Mutating a minibinder against the UPF0102 protein GPUN_2166

The binder covered a surface of GPUN_2166, a UPF0102 protein from Alteromonadaceae, made of a helical face, neighboring strands and loops, and the end of the chain. Both the structures and the binding outcomes described here were computed, not measured.

Target sequence: MQSDTKHDQGKRAGQVAESKAKHYLESQGLRFIMQNFRVPQGEIDLIFKDMQQWVFVEVKYRGSSIRGHAAEYFTASKRSKMNKAIMCFLQQRNLNIHHTSLRIDVIAIDDTKLTWLDSV

Starting binder, 92 residues: MKMTAEEIVERQLEIVKELAPQSEDYEELEKELKKLAESGDEEALIRYMISFYERMVEKAERNGISKKSEEILFNFKVAKSNLINKLERLKR

Co-folded model of the target and the binder:
Amino acid sequence: MQSDTKHDQGKRAGQVAESKAKHYLESQGLRFIMQNFRVPQGEIDLIFKDMQQWVFVEVKYRGSSIRGHAAEYFTASKRSKMNKAIMCFLQQRNLNIHHTSLRIDVIAIDDTKLTWLDSV
Amino acid sequence: MKMTAEEIVERQLEIVKELAPQSEDYEELEKELKKLAESGDEEALIRYMISFYERMVEKAERNGISKKSEEILFNFKVAKSNLINKLERLKR
Repeated sequence: MQSDTKHDQGKRAGQVAESKAKHYLESQGLRFIMQNFRVPQGEIDLIFKDMQQWVFVEVKYRGSSIRGHAAEYFTASKRSKMNKAIMCFLQQRNLNIHHTSLRIDVIAIDDTKLTWLDSV
Repeated sequence: MKMTAEEIVERQLEIVKELAPQSEDYEELEKELKKLAESGDEEALIRYMISFYERMVEKAERNGISKKSEEILFNFKVAKSNLINKLERLKR
């Protein structure tokens, strides 16, 4: 009775959105590293390299919030959790934050439009 | 799409409020950032916040490092890194 729930439909839509974001960023020249990095403290949807810079990406799939308000796409709570995941990611790779160039980008997707907000 | 100056201000104030909730200088910071955004000088706005985050990092390092302050320090460094990237893109 539960297999085709609203929760499962949201998972598939999120996976489609992440795939679209991945292919888009690759088309823009970014090198894909991994997706769905998760630790107990937080998560990162997509991770890329842009030349020497690490790019950590949050993918937001929805609609009506593509009016340019970055806070609507990437809340303070989500950023805090993502930063904890970034900290863990750097530690696992023995990377020093002082010598590591990084940024956080948001890809917001609705049915007809993809918006790339860099360095949020 | 590019964030507006007002959106940049809102983002930075949100970060500072989360990381330093007892900051006595929050109202002064908000006033200064809004003044810089209204001036239309986006570079000055970004450089002001980079300098602000640098000062916060220095202050935290001078006062000693705990596990909690290490996380706060990391968050300030990430916020600074994002702004440095914005500055570089603005100057292209």

The binder met the target through its N-terminal loop, first helix and fourth helix. Each design was made from the running best, initially this starting binder, and compared with it. Mutations always refer to binder residues.

The first design was N82V. On the fourth helix, N82 hydrogen-bonded to the backbone of target I104 and rested against S119. The design was predicted to underperform the running best. Valine reached target S119 and V120 and made a backbone hydrogen bond to S119, which apparently did not repay the lost bond to I104.

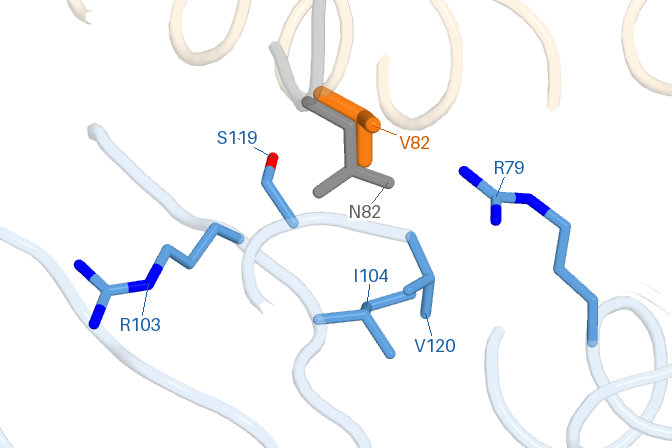
N82V near target I104, S119 and V120, with the old side chain gray, the new one orange and target residues blue. Throughout, dashed lines are the polar contacts of just the one model drawn; some don't hold up in repeat predictions, and the text doesn't count them.

S81R replaced a fourth-helix serine that hydrogen-bonded to the backbone of target L102. Predicted binding was weakened. Arginine only grazed target T100 and L102, suggesting that a long side chain could not reproduce this close approach to the backbone.

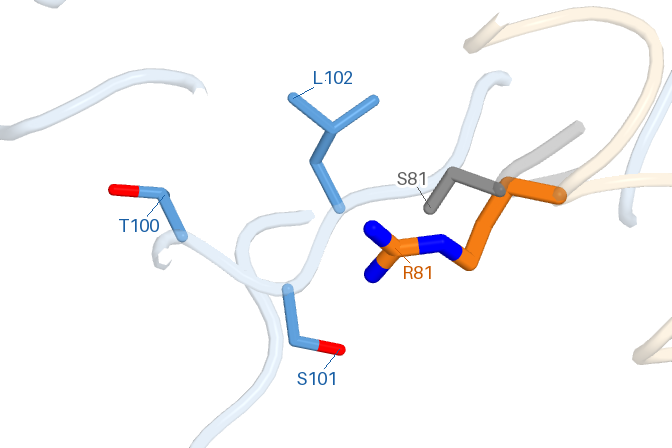
S81R beside target T100, S101 and L102.

E7P+S81V+R89N changed a first-helix glutamate skirting target G68, H69 and A70, the same serine, and an arginine salt-bridged to target D118. The modelled complex was much weaker. Proline met target H69, but both polar links disappeared, as did the backbone bond between binder M1 and target W116. Proline may also have distorted the helix, though no single mutation could be blamed.

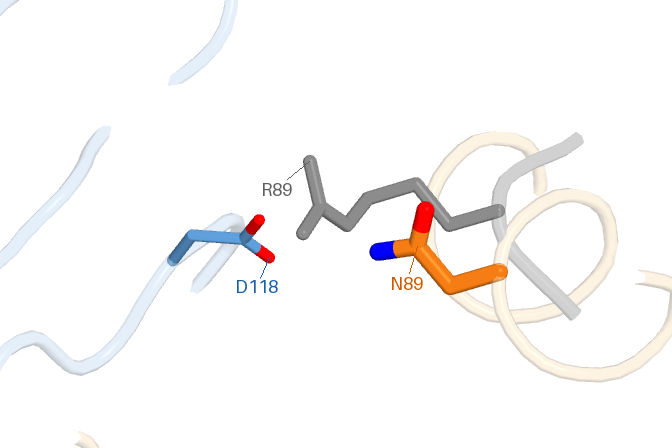
R89N beside target D118.

F74M altered a fourth-helix phenylalanine nestled among target N83, I86, M87, L90 and I97. It fell far behind the running best in the prediction, and the binder could not be placed reliably. This largely hydrophobic pocket probably needed a broad, rigid ring more than a flexible chain.

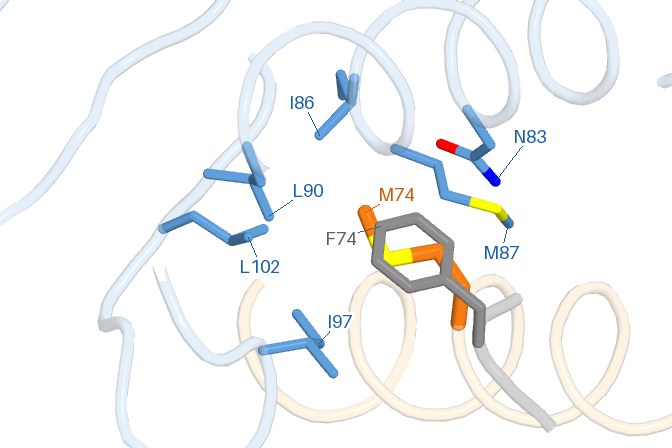
F74M among target N83, I86, M87, L90 and I97.

R11F replaced a first-helix arginine that hydrogen-bonded to the backbone of the target's F74 but sat near the like charge of target R79. Predicted binding was essentially unchanged, so the running best stood. The ring touched target A70, A71, F74, R79 and V120, perhaps just offsetting the lost hydrogen bond.

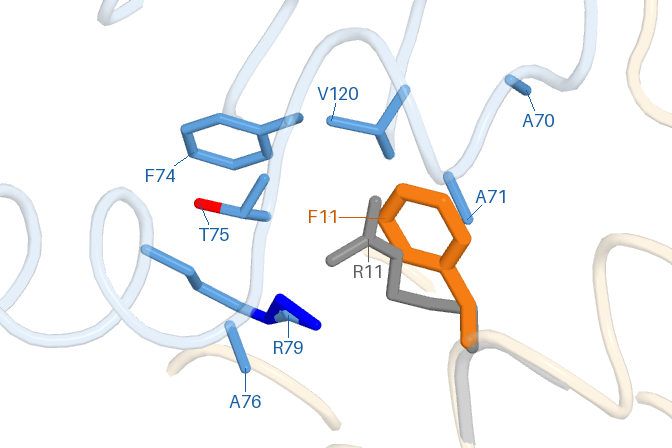
R11F near target A70, A71, F74, R79 and V120.

In E18R+K77I, the first-helix glutamate had lain against target A76, while the fourth-helix lysine had touched I97 and hydrogen-bonded to H98. The complex was predicted to be much weaker, with no dependable binding arrangement. Isoleucine may have lacked lysine's reach, or arginine may have been repelled by nearby target R79, but the two effects could not be separated.

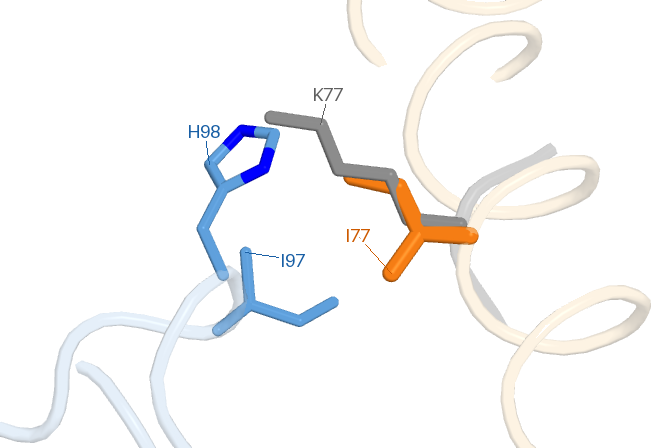
K77I beside target I97 and H98.

I15V+E71S+N85D changed an isoleucine resting on target R79, a glutamate brushing K84 and M87, and an asparagine hydrogen-bonded to S119. The design was predicted to trail the running best. Aspartate bonded to target Q53 and S119 and touched R103, but the shorter residues at 15 and 71 made little or no contact. Binder V78 also left target L102 and I104, so lost packing may have outweighed the polar gain.

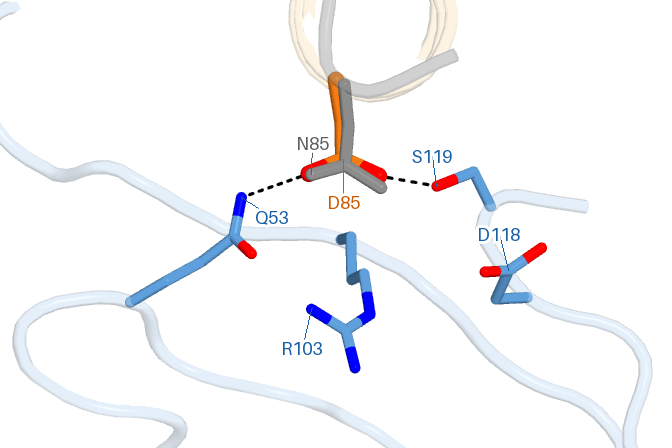
N85D among target Q53, R103, D118 and S119.

F74Y+N85L added a hydroxyl to the ring beside target I86, M87 and L90 and replaced the asparagine bonded to S119. Predicted binding was greatly weakened, and no trustworthy placement emerged. Putting a polar group in a greasy pocket and removing a hydrogen bond could each have contributed.

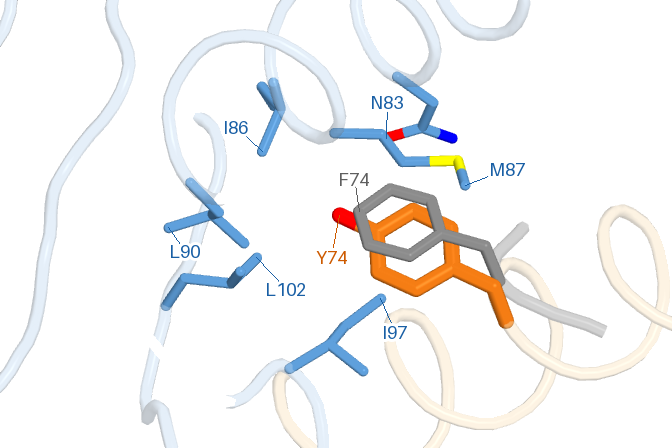
F74Y among target N83, I86, M87, L90 and I97.

K86E reversed the charge of a fourth-helix lysine that lay against target S119 and hydrogen-bonded to its backbone. The modelled complex was far weaker and its geometry uncertain. A glutamate side chain cannot donate that bond, and it was probably repelled by target D118.

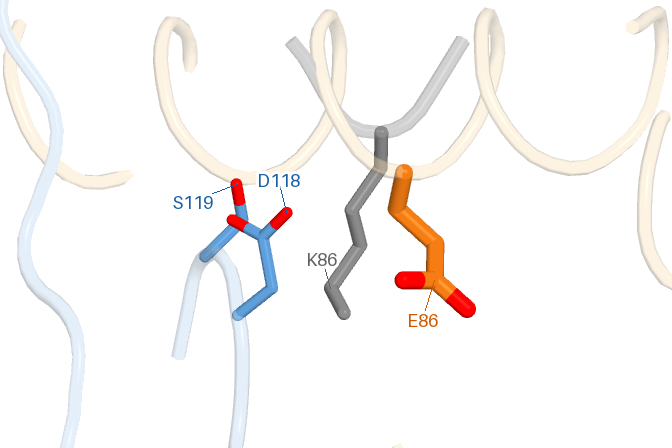
K86E beside target D118 and S119.

E7R reversed the charge of the glutamate at the edge of target G68, H69 and A70. It was predicted to fall well short of the running best. Arginine only skimmed H69, and although binder R89 gained a salt bridge to target D50, binder M1 lost its hold on T115, W116 and L117. That loss may have mattered, but the local contacts did not explain it.

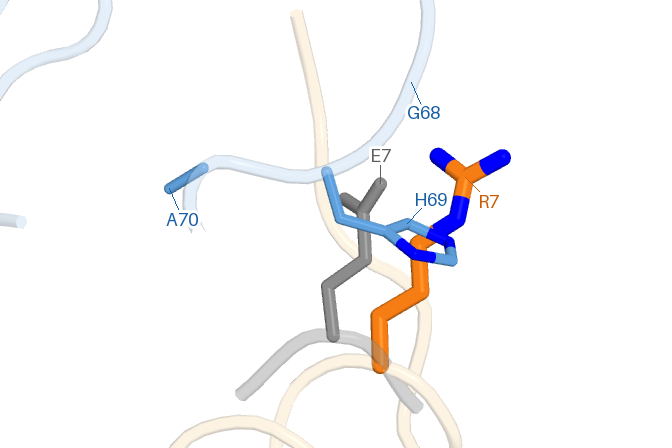
E7R beside target G68, H69 and A70.

R11I again replaced the arginine that bonded to the backbone of the target's F74 near R79. Predicted binding improved, and this became the running best. Isoleucine settled against target A70. Relief of charge repulsion probably helped, but phenylalanine had removed the charge too, so the more compact shape seemed to matter as well.

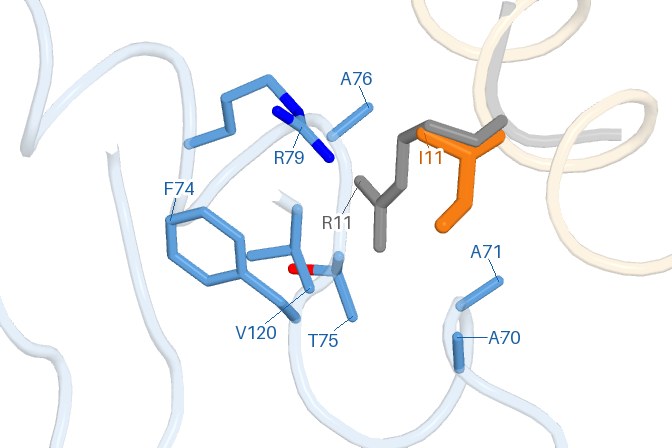
R11I near target A70, A71, F74 and R79.

E71F+K77M replaced the fourth-helix glutamate that brushed target K84 and M87 and the lysine that met I97 and H98. The modelled complex was tighter, and both mutations were carried forward. Phenylalanine lay against target N83 and K84, while methionine kept the I97 and H98 contacts without the hydrogen bond. The pair probably extended the nonpolar packing around binder F74, though neither was tested alone.

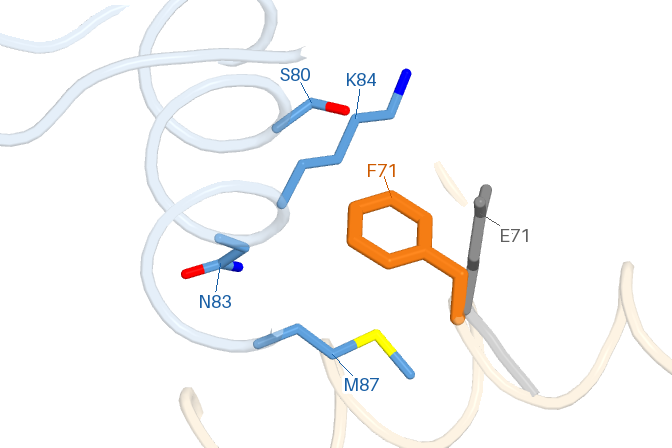
E71F beside target S80, N83, K84 and M87.

F74Y was next tried by itself, changing the ring held by target N83, I86, M87, L90 and I97. It was predicted to underperform the running best by a wide margin. Tyrosine retained only M87 and I97, suggesting that the pocket could not accommodate even an added hydroxyl.

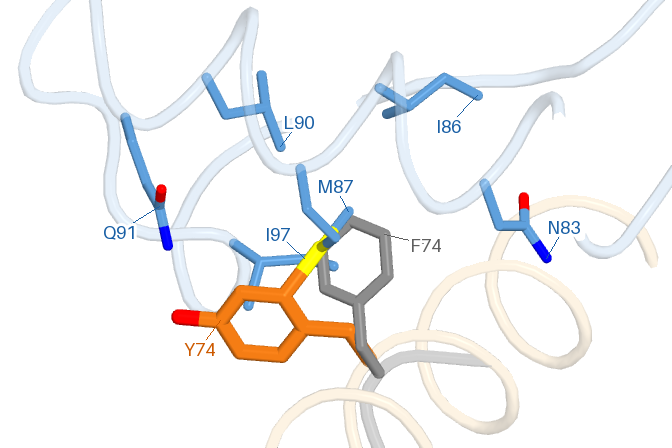
F74Y among target N83, I86, M87, L90 and I97.

E10L+E14K+K86N changed two first-helix glutamates loosely adjoining target H69, A71 and A76, plus the lysine now bonded to the backbone of D118. Predicted binding stayed about the same, and the mutations were not kept. Leucine touched target H69, the new lysine bonded to the backbone of A71, and asparagine bonded to that of S119. Unlike glutamate, a neutral hydrogen-bond donor seemed tolerable at 86.

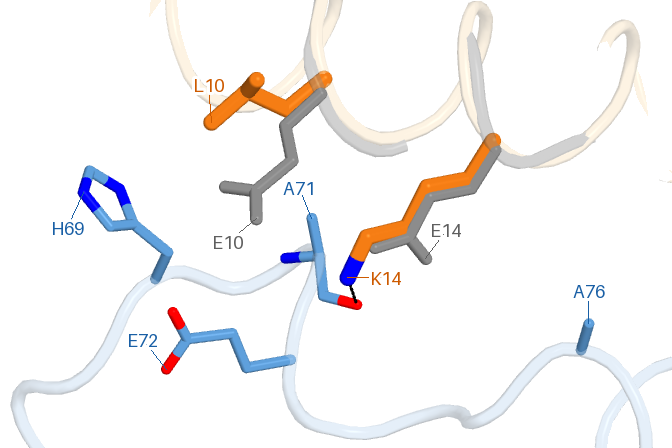
E14K and E10L near target H69, A71, E72 and A76.

E18H+N82V+N85S replaced a glutamate now only grazing target A76, an asparagine bonded to the backbones of I104 and V120, and another bonded to S119. The complex was predicted to be tighter, making this the running best. Histidine rested on target A76, valine fitted among R103, I104, S119 and V120, and serine bonded to Q53 and S119. Binder R89 also gained a salt bridge to target D50. Since N82V alone had hurt the starting binder, its effect probably depended on context, perhaps on the smaller neighbor at 85.

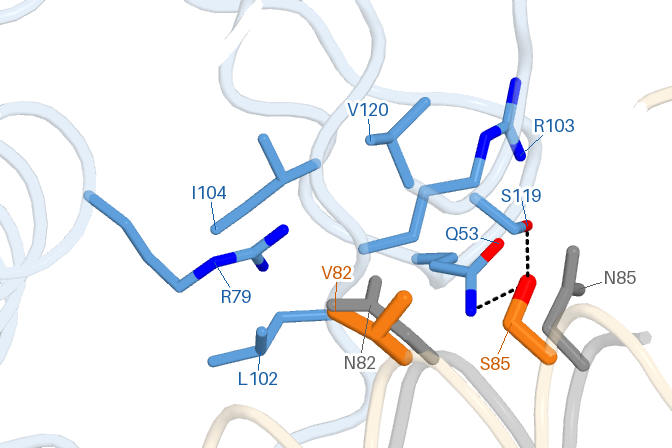
N82V and N85S among target Q53, R103, I104, S119 and V120.

F74V shrank the residue occupying the pocket of target N83, I86, M87, L90 and I97. The design was predicted to be inferior to the running best. Valine touched N83 and M87 but appeared too short to reach the rest, and a new bond from binder N75 to target S80 did not make up the difference.

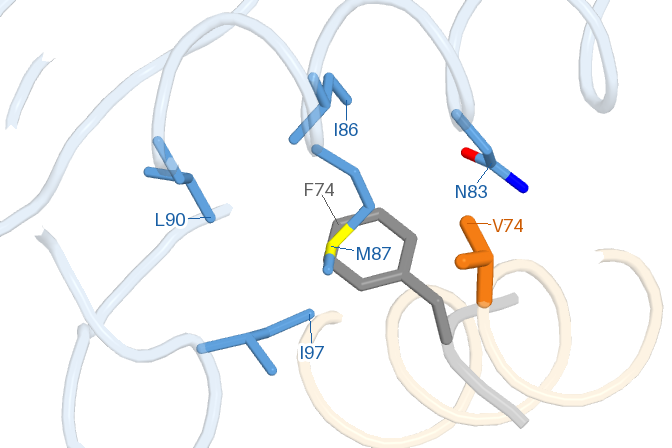
F74V among target N83, I86, M87, L90 and I97.

E7M+I11M changed two first-helix residues that both leaned on target A70. Predicted binding hardly shifted, leaving the running best in place. Both methionines kept that contact, with M7 also reaching target Y73 and M11 reaching V120. The extra contact may have been offset by the cost of ordering flexible side chains.

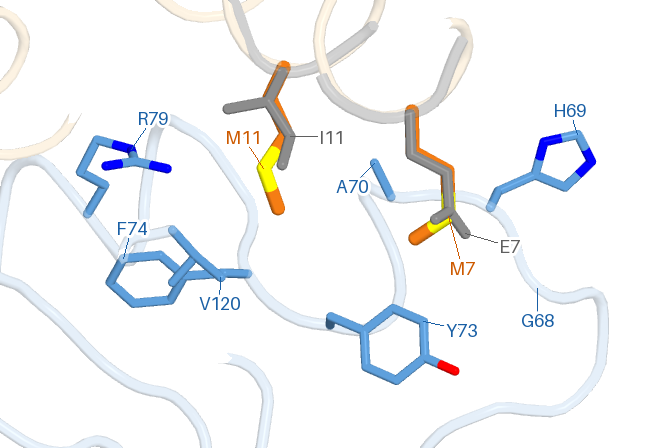
I11M and E7M near target A70, Y73 and V120.

M3F+F71L+F74M changed a loop methionine touching target A70 and V120, the ring lying over N83, K84 and M87, and the pocket ring itself. The modelled complex was much weaker. F3 added target L117, but L71 found no lasting contact and M74 met only K84 and M87. Binder S81 also lost its bond to target L102. Given the earlier F74M result, the vacated pocket was a likely cause.

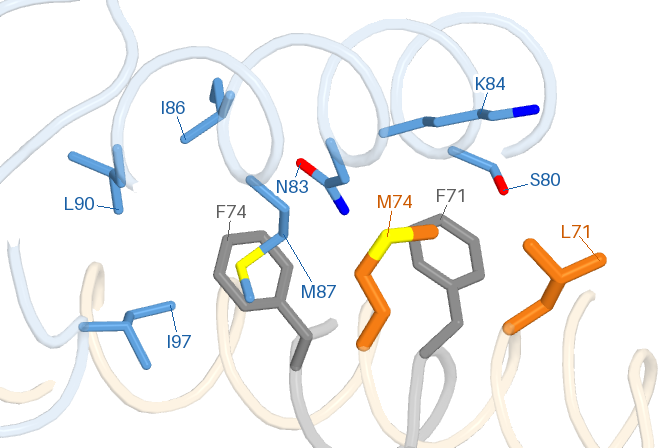
F74M and F71L near target N83, K84, I86, M87, L90 and I97.

E61L+N75R replaced a third-helix glutamate on the fringe of target H98 and a fourth-helix asparagine hydrogen-bonded to N83. It was predicted to fare far worse than the running best. Leucine made no persistent contact, arginine bonded to target S80 instead, and binder F74 lost touch with N83. The longer arginine may have disturbed the pocket's rim, although it was not tested alone.

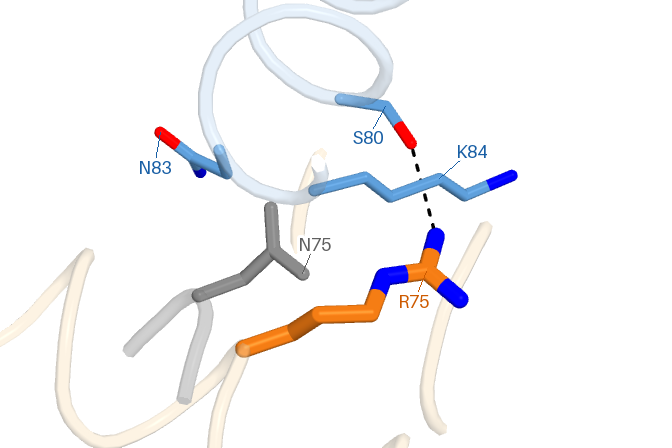
N75R beside target S80, N83 and K84.

The best design overall carried R11I+E18H+E71F+K77M+N82V+N85S. It was predicted to bind far better than the starting binder, with a confidently modelled interface.

Final sequence: MKMTAEEIVEIQLEIVKHLAPQSEDYEELEKELKKLAESGDEEALIRYMISFYERMVEKAERNGISKKSEFILFNFMVAKSVLISKLERLKR

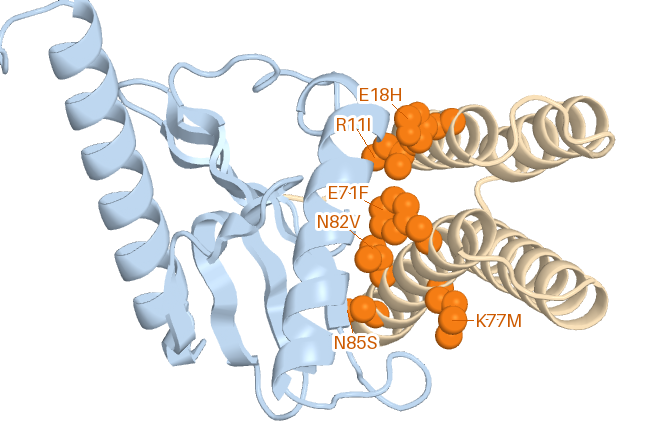
The whole final complex, with the target pale blue, the binder pale orange and the side chains that differ from the start as orange spheres.

For this target, the predictions favored an interface centered on the binder's fourth helix. Phenylalanine at 74 filled the pocket of target I86, M87, L90 and I97, and methionine, tyrosine and valine all did worse. Phenylalanine at 71 and methionine at 77 were favored as a pair on its flanks. Short polar side chains were retained at 75 and 81, bonding to target N83 and the L102 backbone. Valine at 82 and serine at 85 suited the surface around target R103, I104 and S119 when introduced together with histidine at 18.

Near target D118 and S119, the models favored a hydrogen-bond donor at binder position 86, and the best design kept arginine at 89 to pair with target D50 and D118. A compact hydrophobic residue at 11 suited target A70, while binder M1 held the strand at W116. The predictions argued against replacing binder F74, placing glutamate at 86 or arginine at 7 or 81, and using N82V on its own in the starting binder. Proline at 7 and arginine at 75 also warranted caution, though each appeared only alongside other mutations.